# A small helical binder on the surface of PyrR

The surface covered by this binder belongs to the bifunctional protein PyrR from Betaproteobacteria. Much of it is loop, with aromatic and aliphatic side chains among polar ones, bordered by a helical segment bearing acidic residues.

Target sequence, possibly a single domain: MNLPNAENLIESLKNKINEMIDENTVLIGVQRGGELILQKILPSLGSAVATGSIDTSFYRDDFSSRGLKIKNKPSKIDTEINGKHIILIDDVFSSGRTVRAAMNEIFDYGRPDKITLAVLIDRNEQELPISPQICIEKISLSKNQHLELVLDENKKFTFQLKESHV

Starting binder: SEERKEIKEYRKYYLKKFKKLIKRIGLKNQDKAYKKFKDYLEKYPKSALNSEKIHEVINEIIKEFQQ

This is the structural model for those sequences.
């Protein structure tokens, strides 16, 4: 199976997000992939828009077995989110558990009117009643496969497929 | 100073996150665990600027109190 072209998916996602932005919009990237996508697209968006970045580690369902991710940084949202329309950006949607944790983190900061989930890839492996409103591509992978968005030395995004041994 | 303001901000962030975390996972002896983390931040204030180190410390404290 050929992995999709990450740069093309990001451009498509940017175009869909750009169609939605207004003065009530806040773009929030889920660390790390969603945050990286947001940083990539932000300079080419057609309007100024408030942004944020969130760490989901403190709310993960598997915390007791896996602990905090060492590399994640504190959440940072430098704007009021009460009453706002959040566009929540992530790279790969799988079980929905990361998005559930992201929503818990968001609600620590306030009460948005609406959250729109936008992802590059939906693996169609929902374990929760959560699905993206914006999804550029759907792909099926095996349970032991992990799809990772990476940024190379030339600032080009690619997908890497990794296999779990546990 | 700017560094001191940043340290205070992250200390507040991590104490709040830690308190919510230990409640959510049902950690035993929560008051002692919280005090241990708070004491760490007081002894090593600049550690609040190093998220990798703070995550390691939190993981170690959680492991100690989970039994």
């Amino acid at each position: 199976m050929n992995l999709p072209n990450a740069e093309n998916l990001i451009e498509s996602l940017k175009n869909k997000i750009n169609e939605m932005i207004d003065e009530n919009t806040v773009l929030i990237g889920v660390q790390r992939g969603g945050e990286l996508i947001l940083q990539k697209i932000l300079p080419s968006l057609g309007s100024a828009v408030a942004t944020g970045s969130i760490d989901t580690s403190f709310y993960r369902d598997d915390f007791s077995s896996r602990g905090l991710k060492i590399k994640n940084k504190p959440s940072k949202i430098d704007t009021e989110i009460n009453g706002k329309h959040i566009i929540l950006i992530d790279d790969v949607f799988s079980s929905g558990r990361t998005v559930r944790a992201a929503m818990n983190e968001i609600f620590d900061y306030g009460r948005p009117d609406k959250i729109t989930l936008a992802v590059l890839i939906d693996r169609n492996e929902q374990e929760l009643p959560i699905s993206p409103q914006i999804c550029i591509e759907k792909i099926s992978l095996s349970k032991n496969q992990h799809l990772e968005l990476v940024l190379d030395e030339n600032k080009k995004f690619t997908f890497q497929l990794k296999e779990s041994h546990v | 100073s700017e560094e001191r303001k940043e340290i205070k901000e992250y200390r507040k962030y991590y104490l709040k996150k830690f308190k919510k975390l230990i409640k959510r996972i049902g950690l035993k002896n929560q008051d002692k665990a919280y005090k241990k983390f708070k004491d760490y931040l007081e002894k090593y204030p600049k550690s609040a600027l190093n998220s990798e180190k703070i995550h390691e410390v939190i993981n170690e404290i959680i492991k100690e109190f989970q039994q």

The binder's first helix lies across the target's Pro74, Phe58 and Phe63 and reaches its acidic Glu105 and Asp108. The fourth helix follows the target loop from Leu68 to Asn72. Each candidate makes a swap in the current lead, the best binder so far, and is compared with it. All structures, and all verdicts on whether a swap helps, harms or leaves binding alone, come from computation rather than measurement.

## Lysine 17 to aspartate

Changing lysine 17 to aspartate, in the binder's first helix, brings a large predicted loss. The lysine rests against the target's Phe58 and forms salt bridges with Glu105 and Asp108. With aspartate, the complex cannot be modelled with confidence. A short, negative side chain facing an acidic patch probably replaces attraction with repulsion.

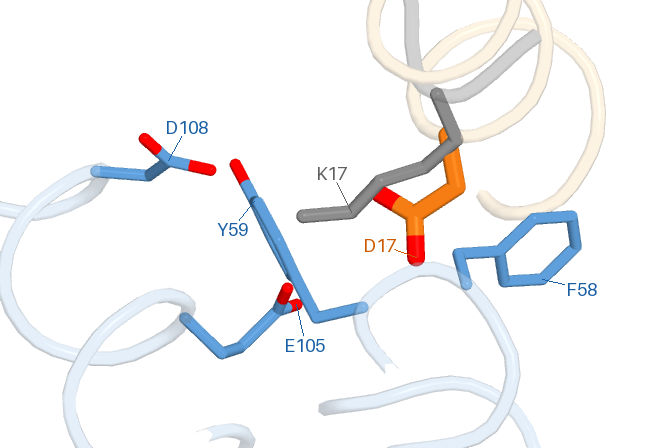
Lysine 17 to aspartate near target Phe58, Glu105 and Asp108, with the old side chain gray, the new one orange and the target's residues blue. In every panel, a dashed line is a polar contact in that particular model; the text follows the consensus of the predictions, so the two can differ.

## Tyrosine 13 to tryptophan

With tyrosine 13 changed to tryptophan, one turn earlier in that helix, predicted binding is stronger. The tyrosine lies against the target's Pro74 and Ser75 and hydrogen bonds to the Ser75 backbone. Tryptophan gives up that bond but still covers both residues, extends to Asp55 and Phe58, and hydrogen bonds to Tyr109.

The broader ring, with its own donor nitrogen, seems well suited to this partly polar surface. Some contacts fall away elsewhere, including the binder's His55 bond to the target's Lys69 backbone. This candidate becomes the current lead, and Trp13 is carried forward.

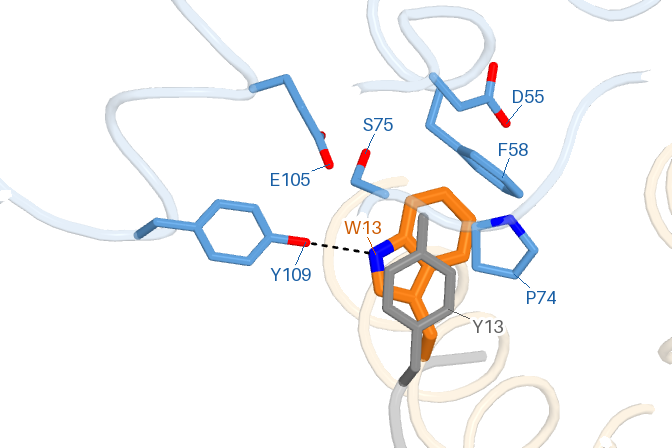
Tyrosine 13 to tryptophan among target Asp55, Phe58, Pro74, Ser75 and Tyr109.

## Lysine 17 to arginine

Swapping lysine 17 to arginine makes predicted binding much weaker. Arginine keeps the contact with the target's Phe58 and the salt bridges to Glu105 and Asp108, and also leans on Asp108. These contacts do not explain the loss. The broad guanidinium group may fit less comfortably than lysine's compact tip; positive charge alone appears insufficient.

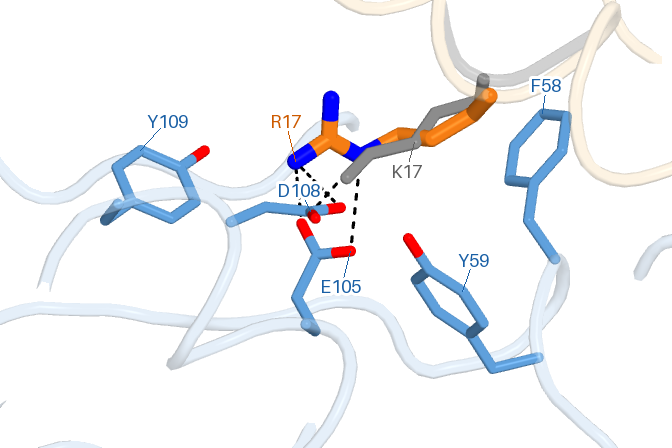
Lysine 17 to arginine beside target Phe58, Glu105 and Asp108.

## Arginine 24 to tyrosine

A large predicted loss follows the swap of arginine 24 to tyrosine, late in the first helix. Arginine lies against the target's Tyr59 and hydrogen bonds to the backbone of Phe58. Tyrosine does neither and bonds to the target's Asp61 instead. The new bond is apparently a poor substitute for a long, flexible donor that reaches the loop's backbone.

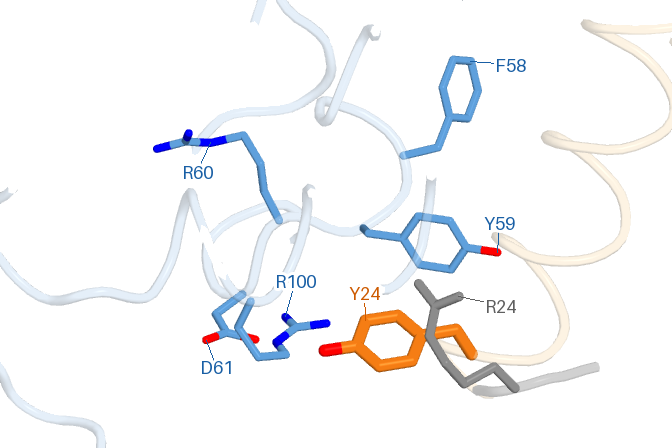
Arginine 24 to tyrosine near target Phe58, Tyr59 and Asp61.

## Leucine 21 to glutamine

Predicted binding falls sharply on changing leucine 21 to glutamine. From the first helix, leucine nestles against the target's Phe58 and Phe63. Glutamine touches both and adds Tyr59, while the binder's Trp13 loses contact with the target's Asp55. A likely cost is placing a polar amide among aromatic rings with no hydrogen bond to the target to repay the loss of water.

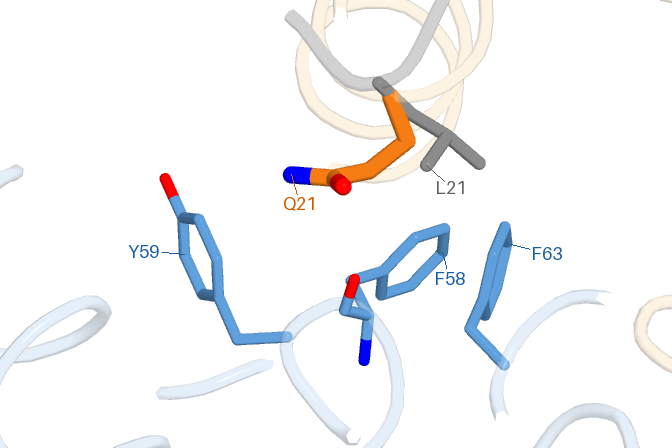
Leucine 21 to glutamine beside target Phe58, Tyr59 and Phe63.

## Tyrosine 10 to phenylalanine

The swap of tyrosine 10 to phenylalanine, early in the first helix, gives a large predicted loss. Both rings sit against the target's Pro74, so the contacts offer no explanation. The only chemical difference is the hydroxyl, which may matter for solvation or the binder's own structure, although it makes no modelled hydrogen bond to the target.

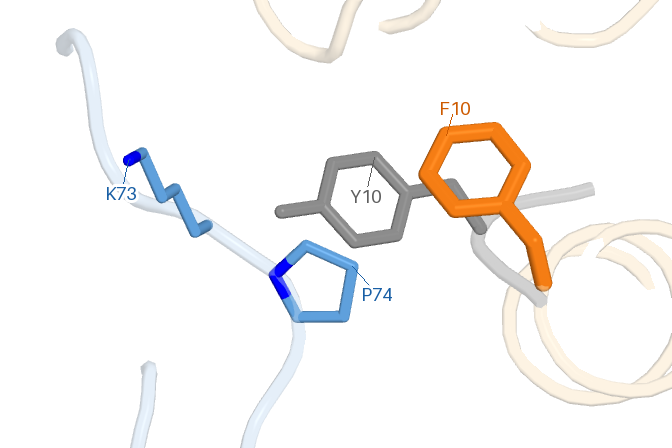
Tyrosine 10 to phenylalanine near target Lys73 and Pro74.

## Histidine 55 to tryptophan

Changing histidine 55 to tryptophan, in the fourth helix, yields a predicted gain. In the current lead, the histidine only grazes the target's Ser57. Tryptophan settles against Ser57, Phe58, Phe63 and Leu68. Its larger ring probably fills hydrophobic space that histidine leaves open, meeting the same phenylalanines that the first helix covers. The candidate takes over as the current lead, carrying Trp13 and Trp55.

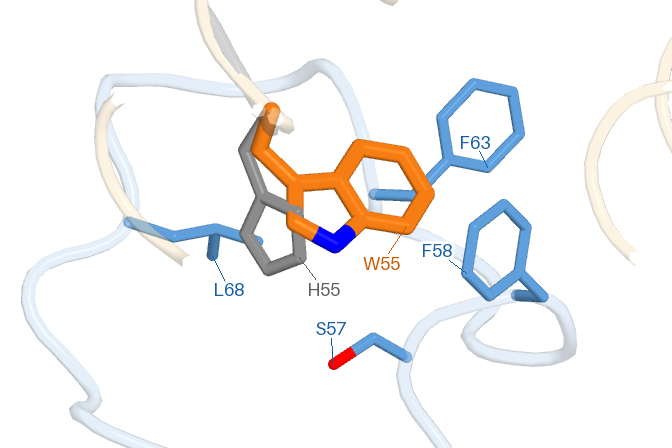
Histidine 55 to tryptophan among target Ser57, Phe58, Phe63 and Leu68.

## Arginine 24 to valine

With arginine 24 changed to valine, predicted binding is far weaker. The hydrogen bond to the target's Phe58 backbone and the packing on Tyr59 both disappear, leaving no lasting target contact at this position. Valine seems too short to span the gap, and its side chain has no donor to offer.

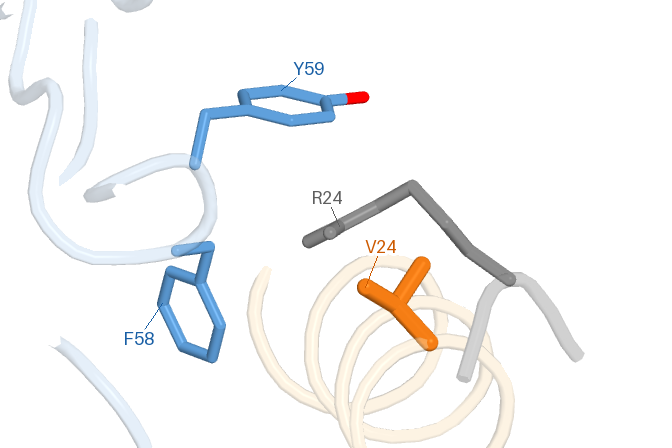
Arginine 24 to valine near target Phe58 and Tyr59.

## Tyrosine 10 to leucine

Swapping tyrosine 10 to leucine produces a large predicted loss. Leucine still meets the target's Pro74, but contacts shift around it. The binder's Trp13, Tyr14 and Trp55 lose touch with the target's Asp55, Phe58 and Ser57, respectively, while new contacts form with Ile70 and the Arg60 backbone. The tyrosine may help seat the binder in a way that hydrophobic contact alone does not.

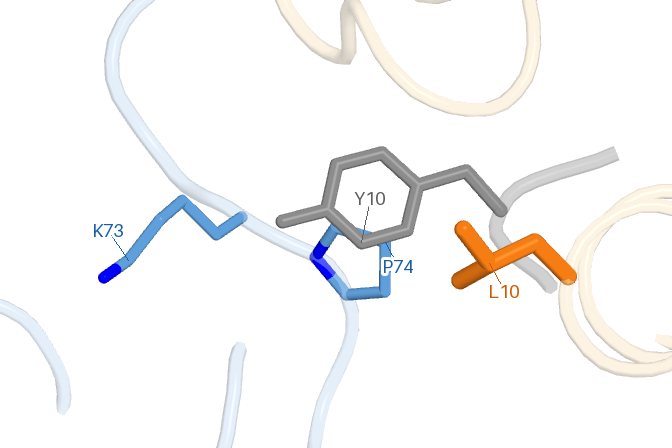
Tyrosine 10 to leucine near target Lys73 and Pro74.

## Lysine 17 to methionine

Predicted binding is much weaker after changing lysine 17 to methionine. Methionine retains the contact with the target's Phe58 and adds Tyr59, but the salt bridges to Glu105 and Asp108 are gone. Because it resembles lysine in being long and unbranched, the result suggests that the charged tip matters along with the shape.

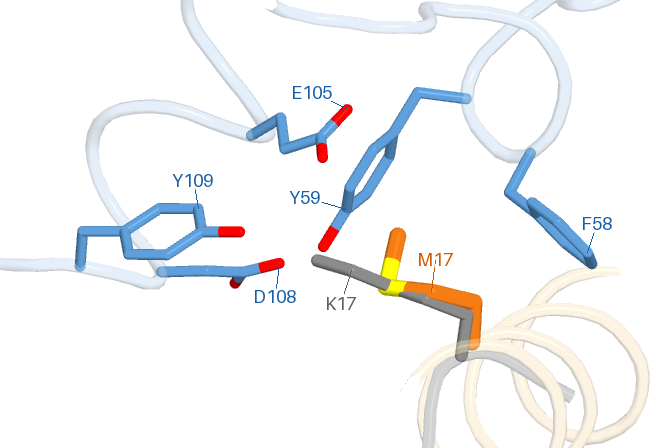
Lysine 17 to methionine among target Phe58, Tyr59, Glu105 and Asp108.

## Arginine 24 to isoleucine

The swap of arginine 24 to isoleucine also carries a large predicted loss. Isoleucine merely brushes the target's Tyr59 and cannot bond to the Phe58 backbone. Tyrosine, valine and isoleucine all lack that bond and the full Tyr59 contact, which points to arginine's combination of reach and hydrogen bonding.

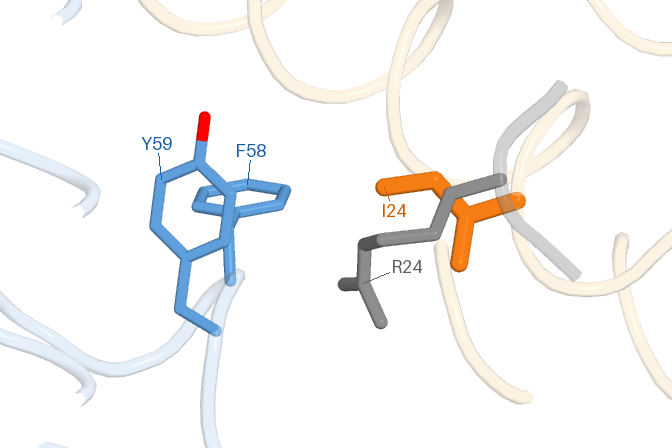
Arginine 24 to isoleucine near target Phe58 and Tyr59.

## Tyrosine 10 to valine

Changing tyrosine 10 to valine weakens predicted binding, though less severely than the other swaps here. Valine keeps the contact with the target's Pro74. The fourth helix also acquires a salt bridge to the target's Lys71, packing on Ile70 and a hydrogen bond to the Leu68 backbone, which may soften the loss. Every replacement has touched Pro74, so that contact cannot explain the preference for tyrosine.

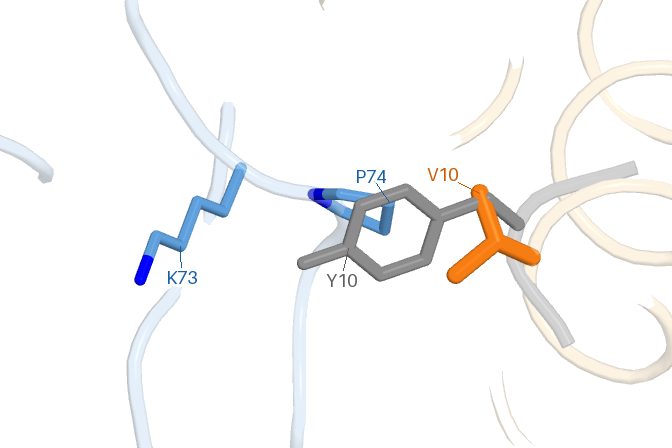
Tyrosine 10 to valine near target Lys73 and Pro74.

## Lysine 17 to phenylalanine

A large predicted loss accompanies the swap of lysine 17 to phenylalanine. No reliable arrangement of the complex emerges, so the new contacts are unknown. A ring might seem a natural partner for the target's Phe58, but it is rigid, bulky and unable to replace the salt bridges to Glu105 and Asp108.

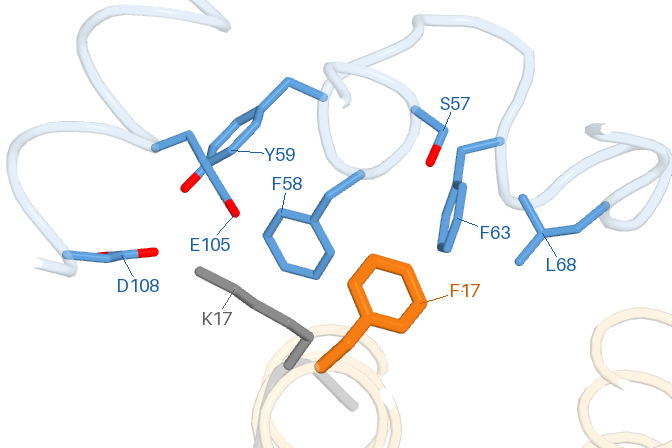
Lysine 17 to phenylalanine near target Phe58, Glu105 and Asp108.

## Leucine 21 to isoleucine

Swapping leucine 21 to isoleucine leaves predicted binding far weaker. Both isomers contact the target's Phe58 and Phe63, so the contacts do not reveal why. Isoleucine branches closer to the backbone, which may alter its fit against the rings or strain the helix. Together with glutamine, it suggests that this position needs leucine's shape as well as its nonpolar character.

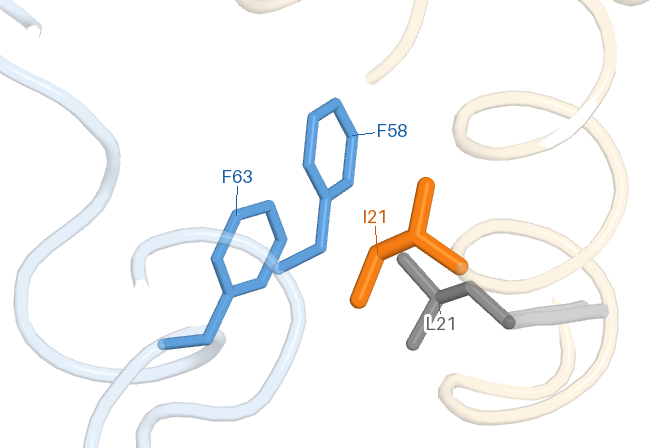
Leucine 21 to isoleucine against target Phe58 and Phe63.

## Glutamate 52 to tyrosine

Changing glutamate 52 to tyrosine, in the fourth helix, leaves predicted binding about the same. Glutamate rests on the target's Lys69, whereas tyrosine spreads across Leu68, Lys69, Ile70 and Lys71. The wider contact brings no evident benefit, perhaps because it is offset by removing a negative charge near lysines. The current lead keeps Glu52.

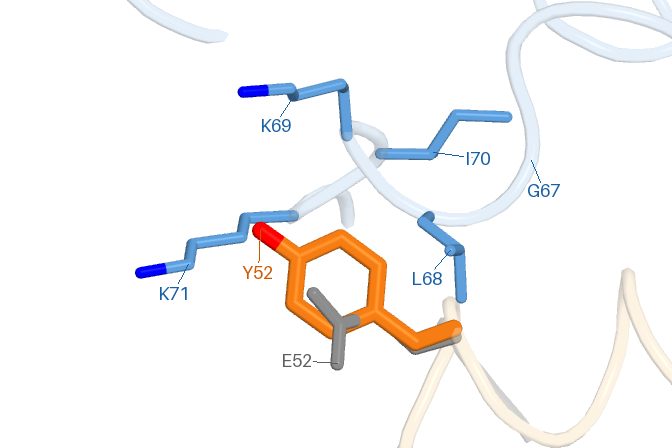
Glutamate 52 to tyrosine along target Leu68, Lys69, Ile70 and Lys71.

## Lysine 17 to tyrosine

With lysine 17 changed to tyrosine, the predicted loss is large. As with phenylalanine, the binder's placement is too uncertain to assign contacts. Lysine lies against the target's Phe58 while pairing with Glu105 and Asp108, and a hydroxyl on a ring apparently cannot stand in for that flexible, charged side chain.

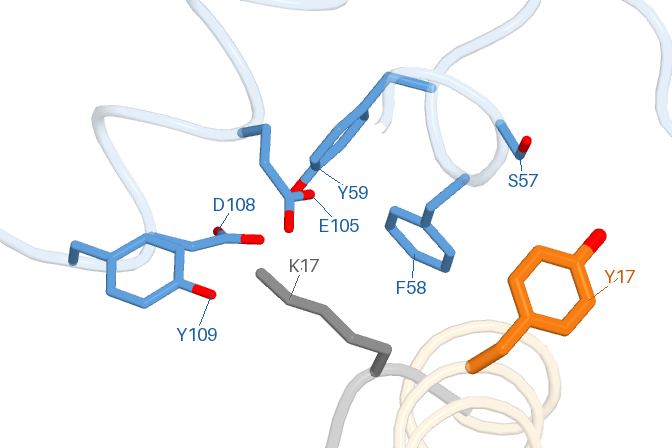
Lysine 17 to tyrosine near target Phe58, Glu105 and Asp108.

## Tyrosine 44 to asparagine

Swapping tyrosine 44 to asparagine, in a binder loop, gives a predicted gain. Neither residue makes sustained contact with the target, so the interface does not account for it. Asparagine often suits turns and may help the loop position the helices, but this is conjecture. The candidate becomes the current lead.

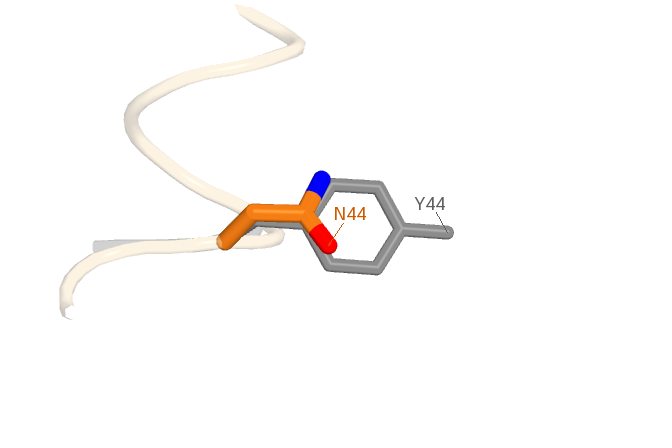
Tyrosine 44 to asparagine, with no target residue close enough to be drawn.

## The resulting design

The best design overall combines tyrosine 13 to tryptophan, histidine 55 to tryptophan and tyrosine 44 to asparagine. Its predicted binding is much stronger than that of the starting binder, and its interface is modelled with confidence.

Final binder: SEERKEIKEYRKWYLKKFKKLIKRIGLKNQDKAYKKFKDYLEKNPKSALNSEKIWEVINEIIKEFQQ

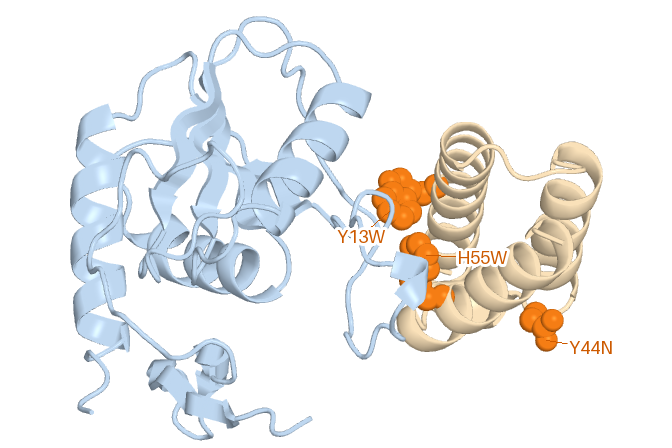
The whole final complex, with the target pale blue, the binder pale orange and the side chains that differ from the start as orange spheres.

## What this target wants from a binder

The predictions favor close hydrophobic coverage of the target's Phe58 and Phe63. The binder's Leu21 and Trp55 meet both rings, supported by its Tyr14, Ile25, Ile58 and Ile62, which were not varied. Tryptophan is also favored at binder position 13, where it spans the target's Phe58 and Pro74 and hydrogen bonds to Tyr109.

Around this center, the predictions favor lysine at binder position 17 for the target's Glu105 and Asp108, and arginine at 24 for its Tyr59 and Phe58 backbone. Tyrosine is preferred at binder position 10 and asparagine at 44, both for reasons the contacts leave open. Position 52 accepts glutamate or tyrosine.

The swaps to avoid, by these predictions, put acidic or uncharged residues at 17, shorter nonpolar residues or tyrosine at 24, or a polar amide at 21. Even close substitutes fare badly: arginine at 17, isoleucine at 21 and phenylalanine at 10 each keep the original contacts yet bring a large predicted loss.